# Reshaping a minibinder for a fructose-family PTS IIA protein

The target is a IIA component of the fructose subfamily from Bacillales, part of the bacterial phosphotransferase system (PTS) that couples sugar uptake to phosphorylation. Its binding site combines helical surfaces with neighboring loops.

Target sequence: MRITDLLTEDTIILDLKAQTKKEVIEELANVLEKTGKLHDRETFIEAIFAREAQSTTGIGEGIAIPHAKTKAVRTPAVVFGRSKDGIDYDALDGKQSHLFFMIAAPEGANNTHLEALSRLSTLLMDSSFRSKIENALTKQQVIQAIQEGSVKKSMKSHHGLPFEGK

Starting binder, a 67-residue helical design: QEDEEEIEMFAKLFRSFPPDERPELFRLLLKQIGDDEERLERYFRDFAKDDELRRIFEEFIEELEEQ

Backbone model:
């Protein structure tokens, strides 16, 4: 499963308007509703908050990965949102979050949300990738950065770094 | 350097998960890393103190060696 199977230009917000944790969850979930990914928006949002209550998905270094597996999801999807000013997302390092990847998984999909989390985690560990999506001017640039990062990680190389410097 | 930054980010991501989801996430992350022995050894050093994660890592290495 490729990340670009789940994340398209339709599910990208380059300039989040949200100012609070609740508002960013709602704004990202609205994208899922508008693109036909949800059976029930309110049930999905409740599942996200229930997951956040166990432990925050604001992992630090400006990144948050809200996620839920629930009957409220019709189609698996990922929403990317960016906030230049940052949002207080109760991050583990006490800092504001700027890059948000919301992962929606339907019930009955075996580990779909964990697979998406794993692939996104691998990309997010790469500072070159993070810089590209922080500075992207278009939604297509975000998609392209994800595609380039995914291809580079599939290649076995002692110096795979030369392909990451772009 | 980049290896140290990568390991710190992984540790933060890993700790954001409920304990019952962590073993499967760790298995999936090892599959993403693949057979890059140097990266695998660095992740092992940071996480080998946990008995369950160590067992998962050892099983993954055995699977790689059998391929």
């Amino acid at each position: 499963m490729r990340i670009t199977d789940l994340l398209t230009e339709d599910t990208i917000i380059l300039d989040l308007k949200a100012q609070t944790k609740k508002e960013v969850i709602e704004e990202l979930a609205n994208v899922l509703e508008k693109t036909g990914k949800l059976h029930d928006r309110e049930t999905f949002i409740e599942a996200i908050f229930a997951r956040e209550a166990q432990s925050t998905t604001g992992i630090g270094e400006g990144i948050a990965i809200p996620h839920a597996k629930t009957k409220a999801v019709r189609t698996p999807a990922v929403v990317f949102g960016r906030s230049k000013d940052g949002i207080d997302y109760d991050a583990l390092d006490g800092k504001q979050s700027h890059l948000f990847f919301m992962i929606a998984a339907p019930e009955g999909a075996n580990n779909t949300h964990l697979e998406a989390l794993s692939r996104l985690s691998t990309l997010l560990m790469d500072s070159s990738f993070r810089s590209k999506i922080e500075n992207a001017l278009t939604k297509q640039q975000v998609i392209q950065a994800i595609q380039e990062g995914s291809v580079k990680k599939s290649m076995k190389s002692h110096h795979g770094l030369p392909f990451e410097g772009k | 350097q980049e290896d140290e930054e990568e390991i710190e980010m992984f540790a933060k991501l890993f700790r954001s998960f409920p304990p019952d989801e962590r073993p499967e996430l760790f298995r999936l992350l090892l599959k993403q890393i693949g057979d890059d022995e140097e990266r695998l050894e660095r992740y092992f050093r940071d996480f080998a103190k946990d008995d369950e994660l160590r067992r998962i890592f050892e099983e993954f290495i055995e699977e790689l060696e059998e391929q």

All structures and outcomes here were computed, and none was checked by experiment.

## K12R and L29M

The K12R/L29M variant gave a predicted affinity gain. In the binder's first helix, R12 traded lysine's salt bridge with target E61 for packing against target I59 and L92. In the second, M29 settled against target S118 and S121, where leucine had only grazed the surface. Either longer side chain may have helped, and the pair became the current lead.

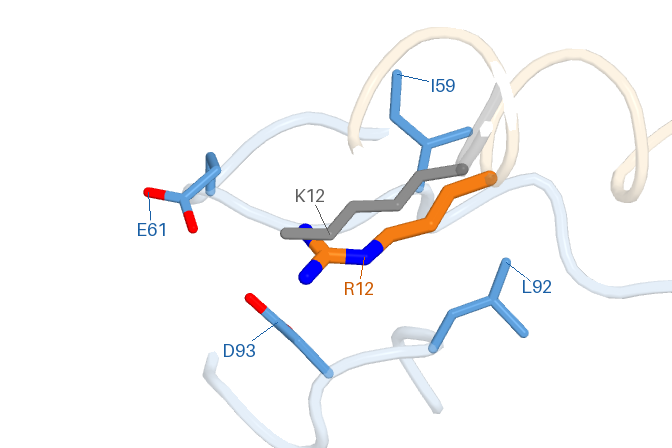
K12R near target I59, E61 and L92, with the old side chain gray, the new one orange and target residues blue. In every panel, a dashed line is a polar contact in that particular model; the discussion ignores those that don't recur across predictions.

## F10L

Per the model, F10L probably left recognition of the target intact. Leucine leaned on target M125 as phenylalanine had, suggesting that the aromatic ring was dispensable. The lead stayed unchanged.

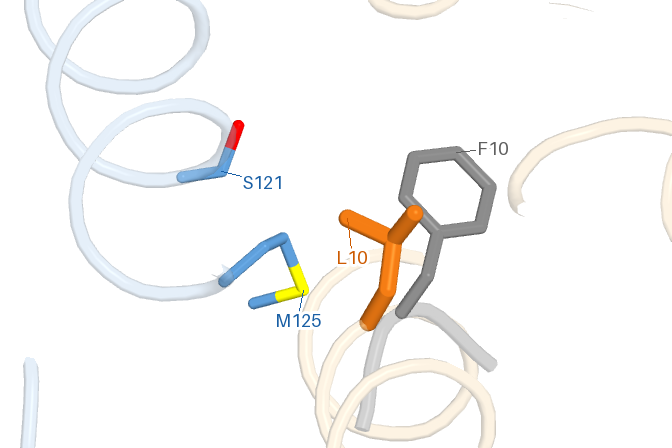
F10L beside target S121 and M125.

## R12L, M29Y, E37H and R39Y

This variant's affinity was estimated to be lower than the current lead's, and it was dropped. It altered both recently replaced positions and binder E37, which had touched target P162. The model could not place the binder reliably, so contacts offered no explanation.

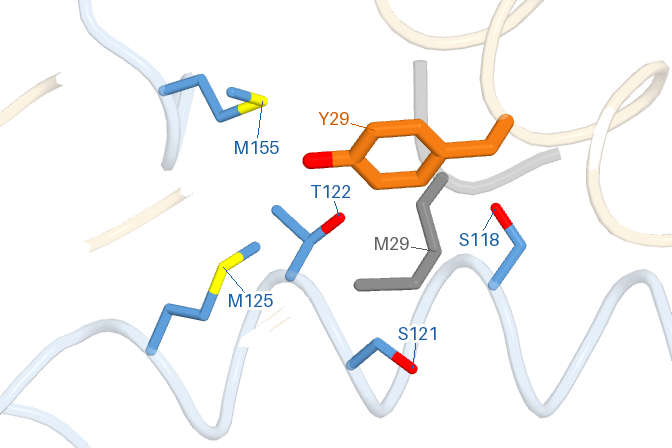
M29Y near target S118, S121 and T122.

## R39E and F44W

All told, the R39E/F44W variant was predicted to bind no differently and was not kept. In the binder's third helix, position 39 lost marginal contacts with target T122 and M125. W44 gave up phenylalanine's contact with target F163 and only brushed target K166, at no apparent net cost.

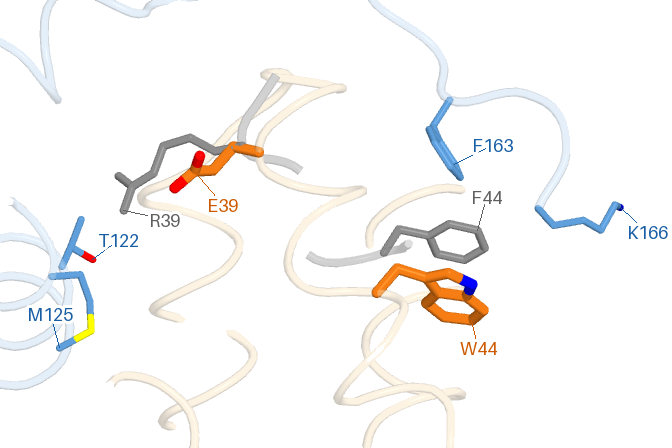
F44W and R39E with target T122, M125, F163 and K166.

## R12Y, I33V and E38R

Predicted binding worsened with these replacements, which were discarded. Binder Y12 still met target I59 and L92 and added hydrogen bonds to target S55 and the T56 backbone. Binder positions 33 and 38 had little contact before or after. The richer contacts did not explain the loss.

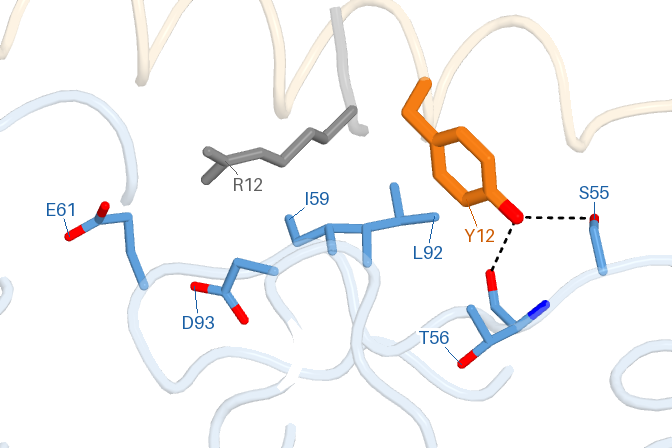
R12Y among target S55, T56, I59 and L92.

## D35H

D35H came out at predicted parity and was not adopted. Histidine lost this binder loop's contact with target S157, which apparently mattered little.

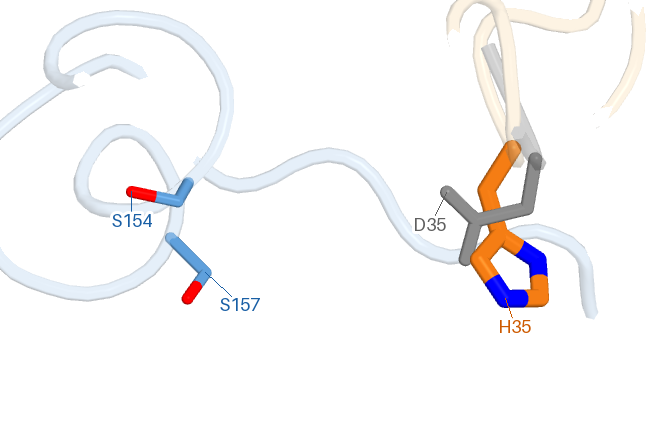
D35H near target S154 and S157.

## L13A, Q32E and E38F

Per the model, this trio probably preserved recognition, and the lead stood. The small binder A13 kept target I59 but lost I65 and S121. Meanwhile, binder E32 formed a salt bridge with target R119, and binder F38 reached target L161. Gains and losses may have cancelled.

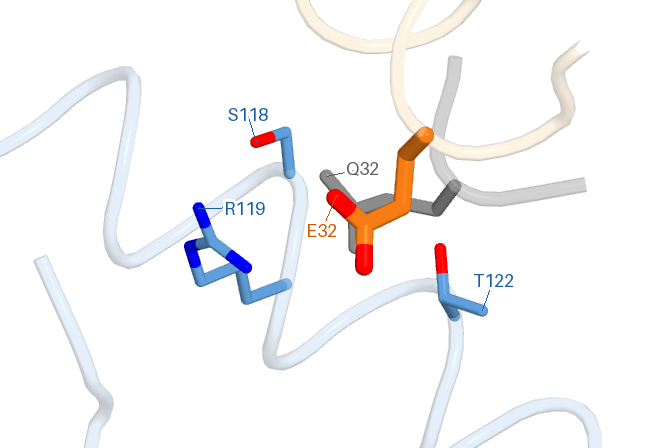
Q32E beside target S118, R119 and T122.

## M9F, E21F and E37D

Estimated affinity fell far below the current lead's, and the variant was rejected. Binder M9 had touched target E61, M125 and R130, while binder E21 had paired with target R51. Removing that salt bridge could have hurt, but no trustworthy pose emerged to assign the cause.

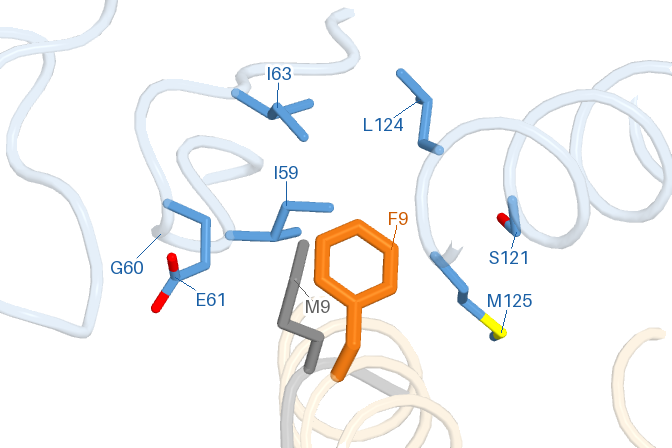
M9F near target I59, E61, I63 and M125.

## Q32E and E37P

Overall, the Q32E/E37P variant was expected to bind about as well as the lead, which remained. Binder E32 again bridged to target R119, while proline at binder position 37 lost target P162. Once more, an attractive charge pair brought no net benefit.

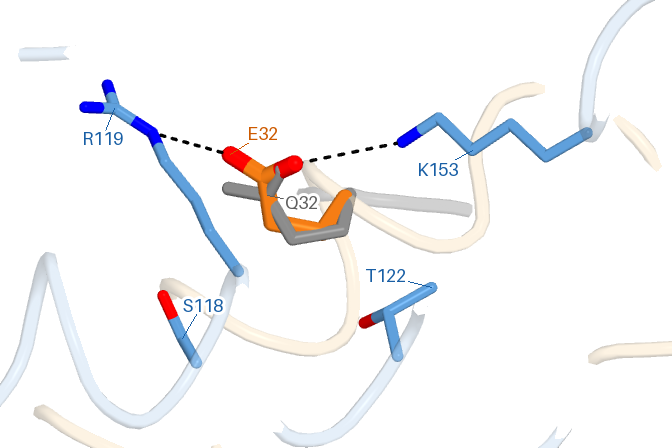
Q32E facing target S118, R119 and T122.

## M9L, F10T, G34E and D35G

Modelled binding improved with this set, which became the current lead. Binder L9 retained target E61 and M125, gave up R130 and added I59 and G60. Branched leucine plausibly suited this largely nonpolar patch. Binder T10 only skimmed target M125, and loop residues E34 and G35 made no lasting contact. Binder E2 also gained a hydrogen bond to target S127, and no single replacement could be credited.

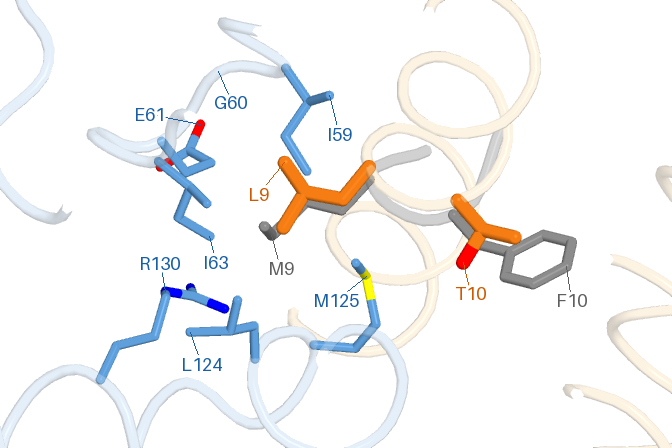
M9L and F10T near target I59, G60, E61 and M125.

## I7M

I7M produced a predicted affinity gain and was carried forward. Neither side chain engaged the target. Elsewhere, binder L13 gained target M125, while binder E5 lost its salt bridge to target R130 and binder M29 lost target S121. A shift in how the first helix sat is possible, but the contacts left the gain unexplained.

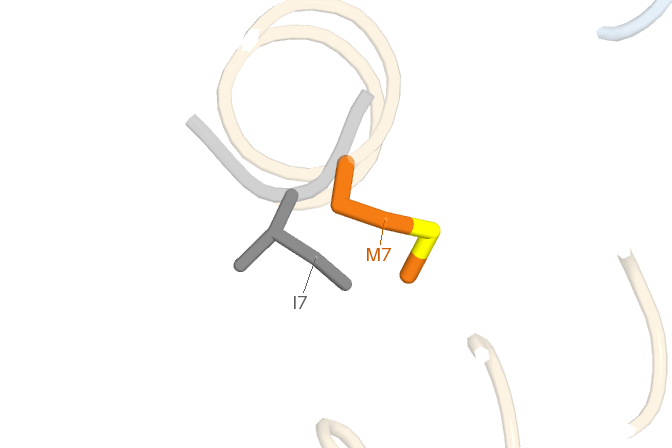
I7M, with no target residue close enough to be drawn.

## Q32D and F57V

Per the model, Q32D/F57V probably impaired recognition severely, so it was set aside. Binder Q32 had rested against target S118, R119 and T122, whereas the shorter aspartate only hydrogen-bonded to S118. In the binder's fourth helix, V57 lost the aromatic contact with target F163. Shortening either side chain may have cost useful packing.

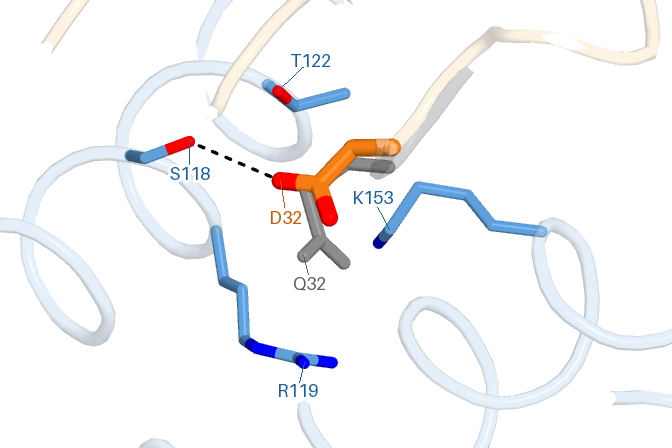
Q32D near target S118, R119 and T122.

## E6L, F17L, E37Y and I61R

This variant's affinity was estimated to be much lower than the lead's, and it went no further. Binder L6 added target E61 and binder Y37 met target P162, but binder L17 loosened its hold on target H67 and L117. Binder R61 exchanged isoleucine's packing against target H159 and L161 for a salt bridge with target E164, possibly a poor trade.

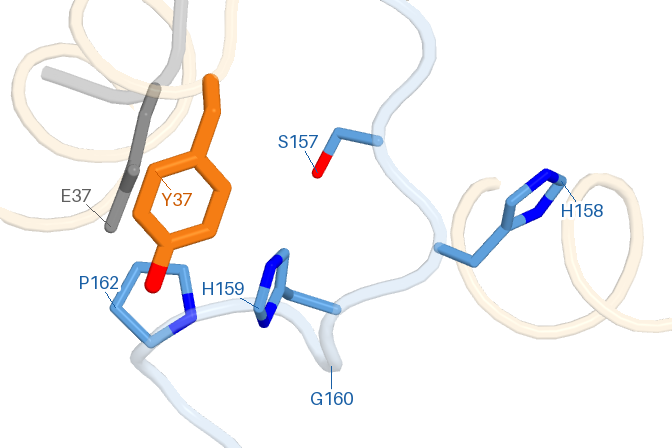
E37Y beside target H158 and P162.

## L40I, F44L, F57L and I61V

Taken together, these replacements were predicted to bind the target more weakly and were not retained. All preserved hydrophobic character, yet none of the new side chains held contact with the target's tail, where the originals had met H159, L161, F163 and E164. Size and shape seemed to matter as well as greasiness.

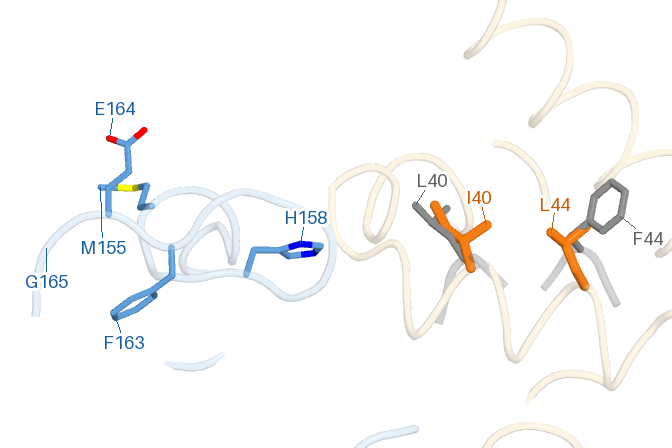
F44L and L40I near target H158, F163 and E164.

## F17T, Q32L and K49S

Computed binding improved greatly with this trio, making it the current lead. Binder L32 lay against target S118 and R119, where leucine could suit the arginine's nonpolar stem. Binder T17 left target H67 and L117, and binder L13 moved from target I59 and I65 to L117. Binder position 49 stayed off the interface, while binder E5 regained its bridge to target R130. The individual contributions remained unresolved.

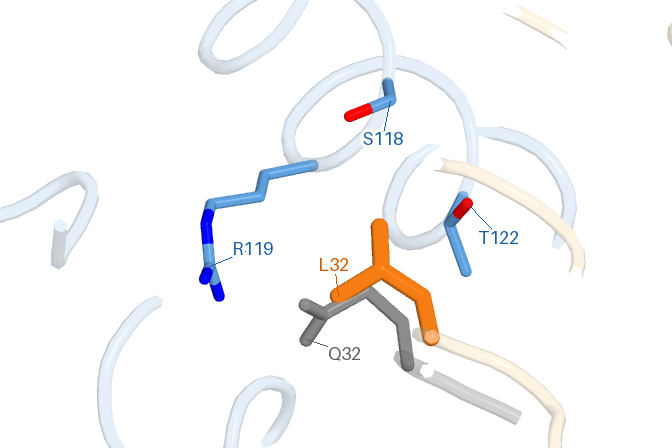
Q32L beside target S118, R119 and T122.

## L28T and M29N

The L28T/M29N variant showed a predicted affinity loss and was discarded. Binder T28 touched target S118 instead of L114 and E115, and binder N29 hydrogen-bonded to that same serine. These polar contacts apparently did not repay the lost hydrophobic coverage.

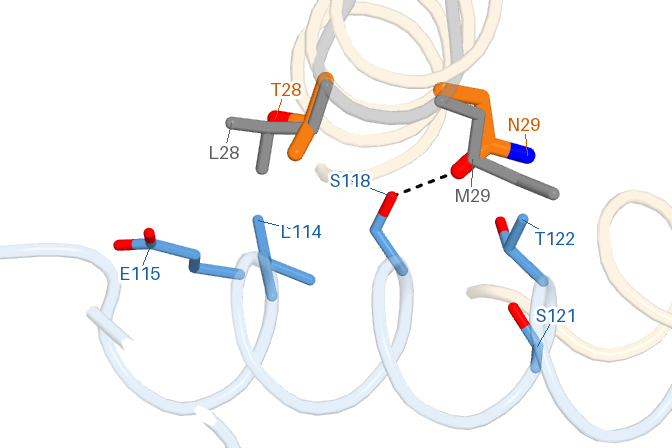
M29N and L28T along target L114, E115 and S118.

## L9A, R12Q, P18K and L40V

Per the model, this set probably damaged recognition badly, and the lead was kept. Binder A9 retained only target M125 from leucine's broad patch, and binder Q12 lost arginine's hydrogen bond to the target I59 backbone. Binder K18 left target R51, and binder V40 no longer reached target F163. The losses may have compounded.

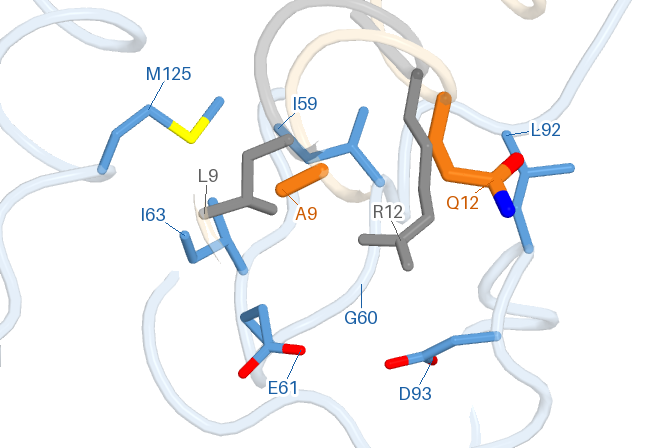
L9A and R12Q near target I59, I63, L92 and M125.

## L9F

The L9F variant's affinity was estimated to be close to the current lead's, so leucine stayed. The ring kept most of leucine's partners and added target S121 and L124, while binder E5 lost its bridge to target R130. Phenylalanine was thus tolerated in this background, which cautioned against blaming it for the earlier M9F/E21F/E37D result.

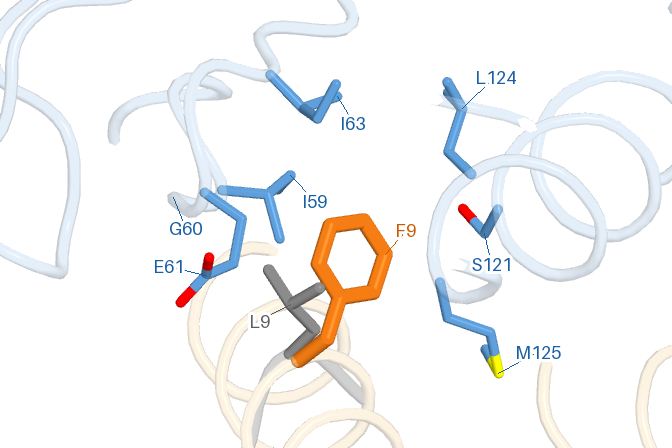
L9F among target I59, I63, L124 and M125.

## What the predictions favor

The best design combined I7M, M9L, F10T, K12R, F17T, L29M, Q32L, G34E, D35G and K49S. It was predicted to bind far better than the start, with a confidently modelled interface.

Final sequence: QEDEEEMELTARLFRSTPPDERPELFRLMLKLIEGDEERLERYFRDFASDDELRRIFEEFIEELEEQ

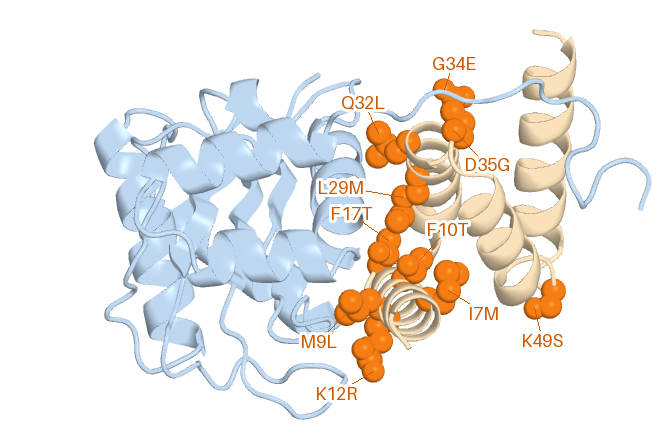
The final complex, with the target pale blue, the binder pale orange and side chains that differ from the start as orange spheres.

On the binder's first helix, the predictions favor a substantial hydrophobe at position 9, leucine or phenylalanine, against target I59, I63 and M125. They favor arginine at 12, lying along target I59 and L92 and hydrogen-bonding to the backbone. Methionine is preferred at 7, although it sits away from the target.

On the second helix, they favor nonpolar L25, L28, M29 and L32 over the target helix spanning L114 to R119. Binder L40, F57 and I61 cover the target's tail at L161 and F163. Around these patches, binder S16 and E21 hydrogen-bond to target R51 and H113, while binder positions 10 and 35 appear forgiving.

The combinations to avoid are those that trim the hydrophobes at 9, 40, 57 and 61 or put short polar residues at 28, 29 and 32, though these were only tested in groups. Extra hydrogen bonds or salt bridges did not reliably raise predicted affinity, and the predictions favor keeping nonpolar packing intact.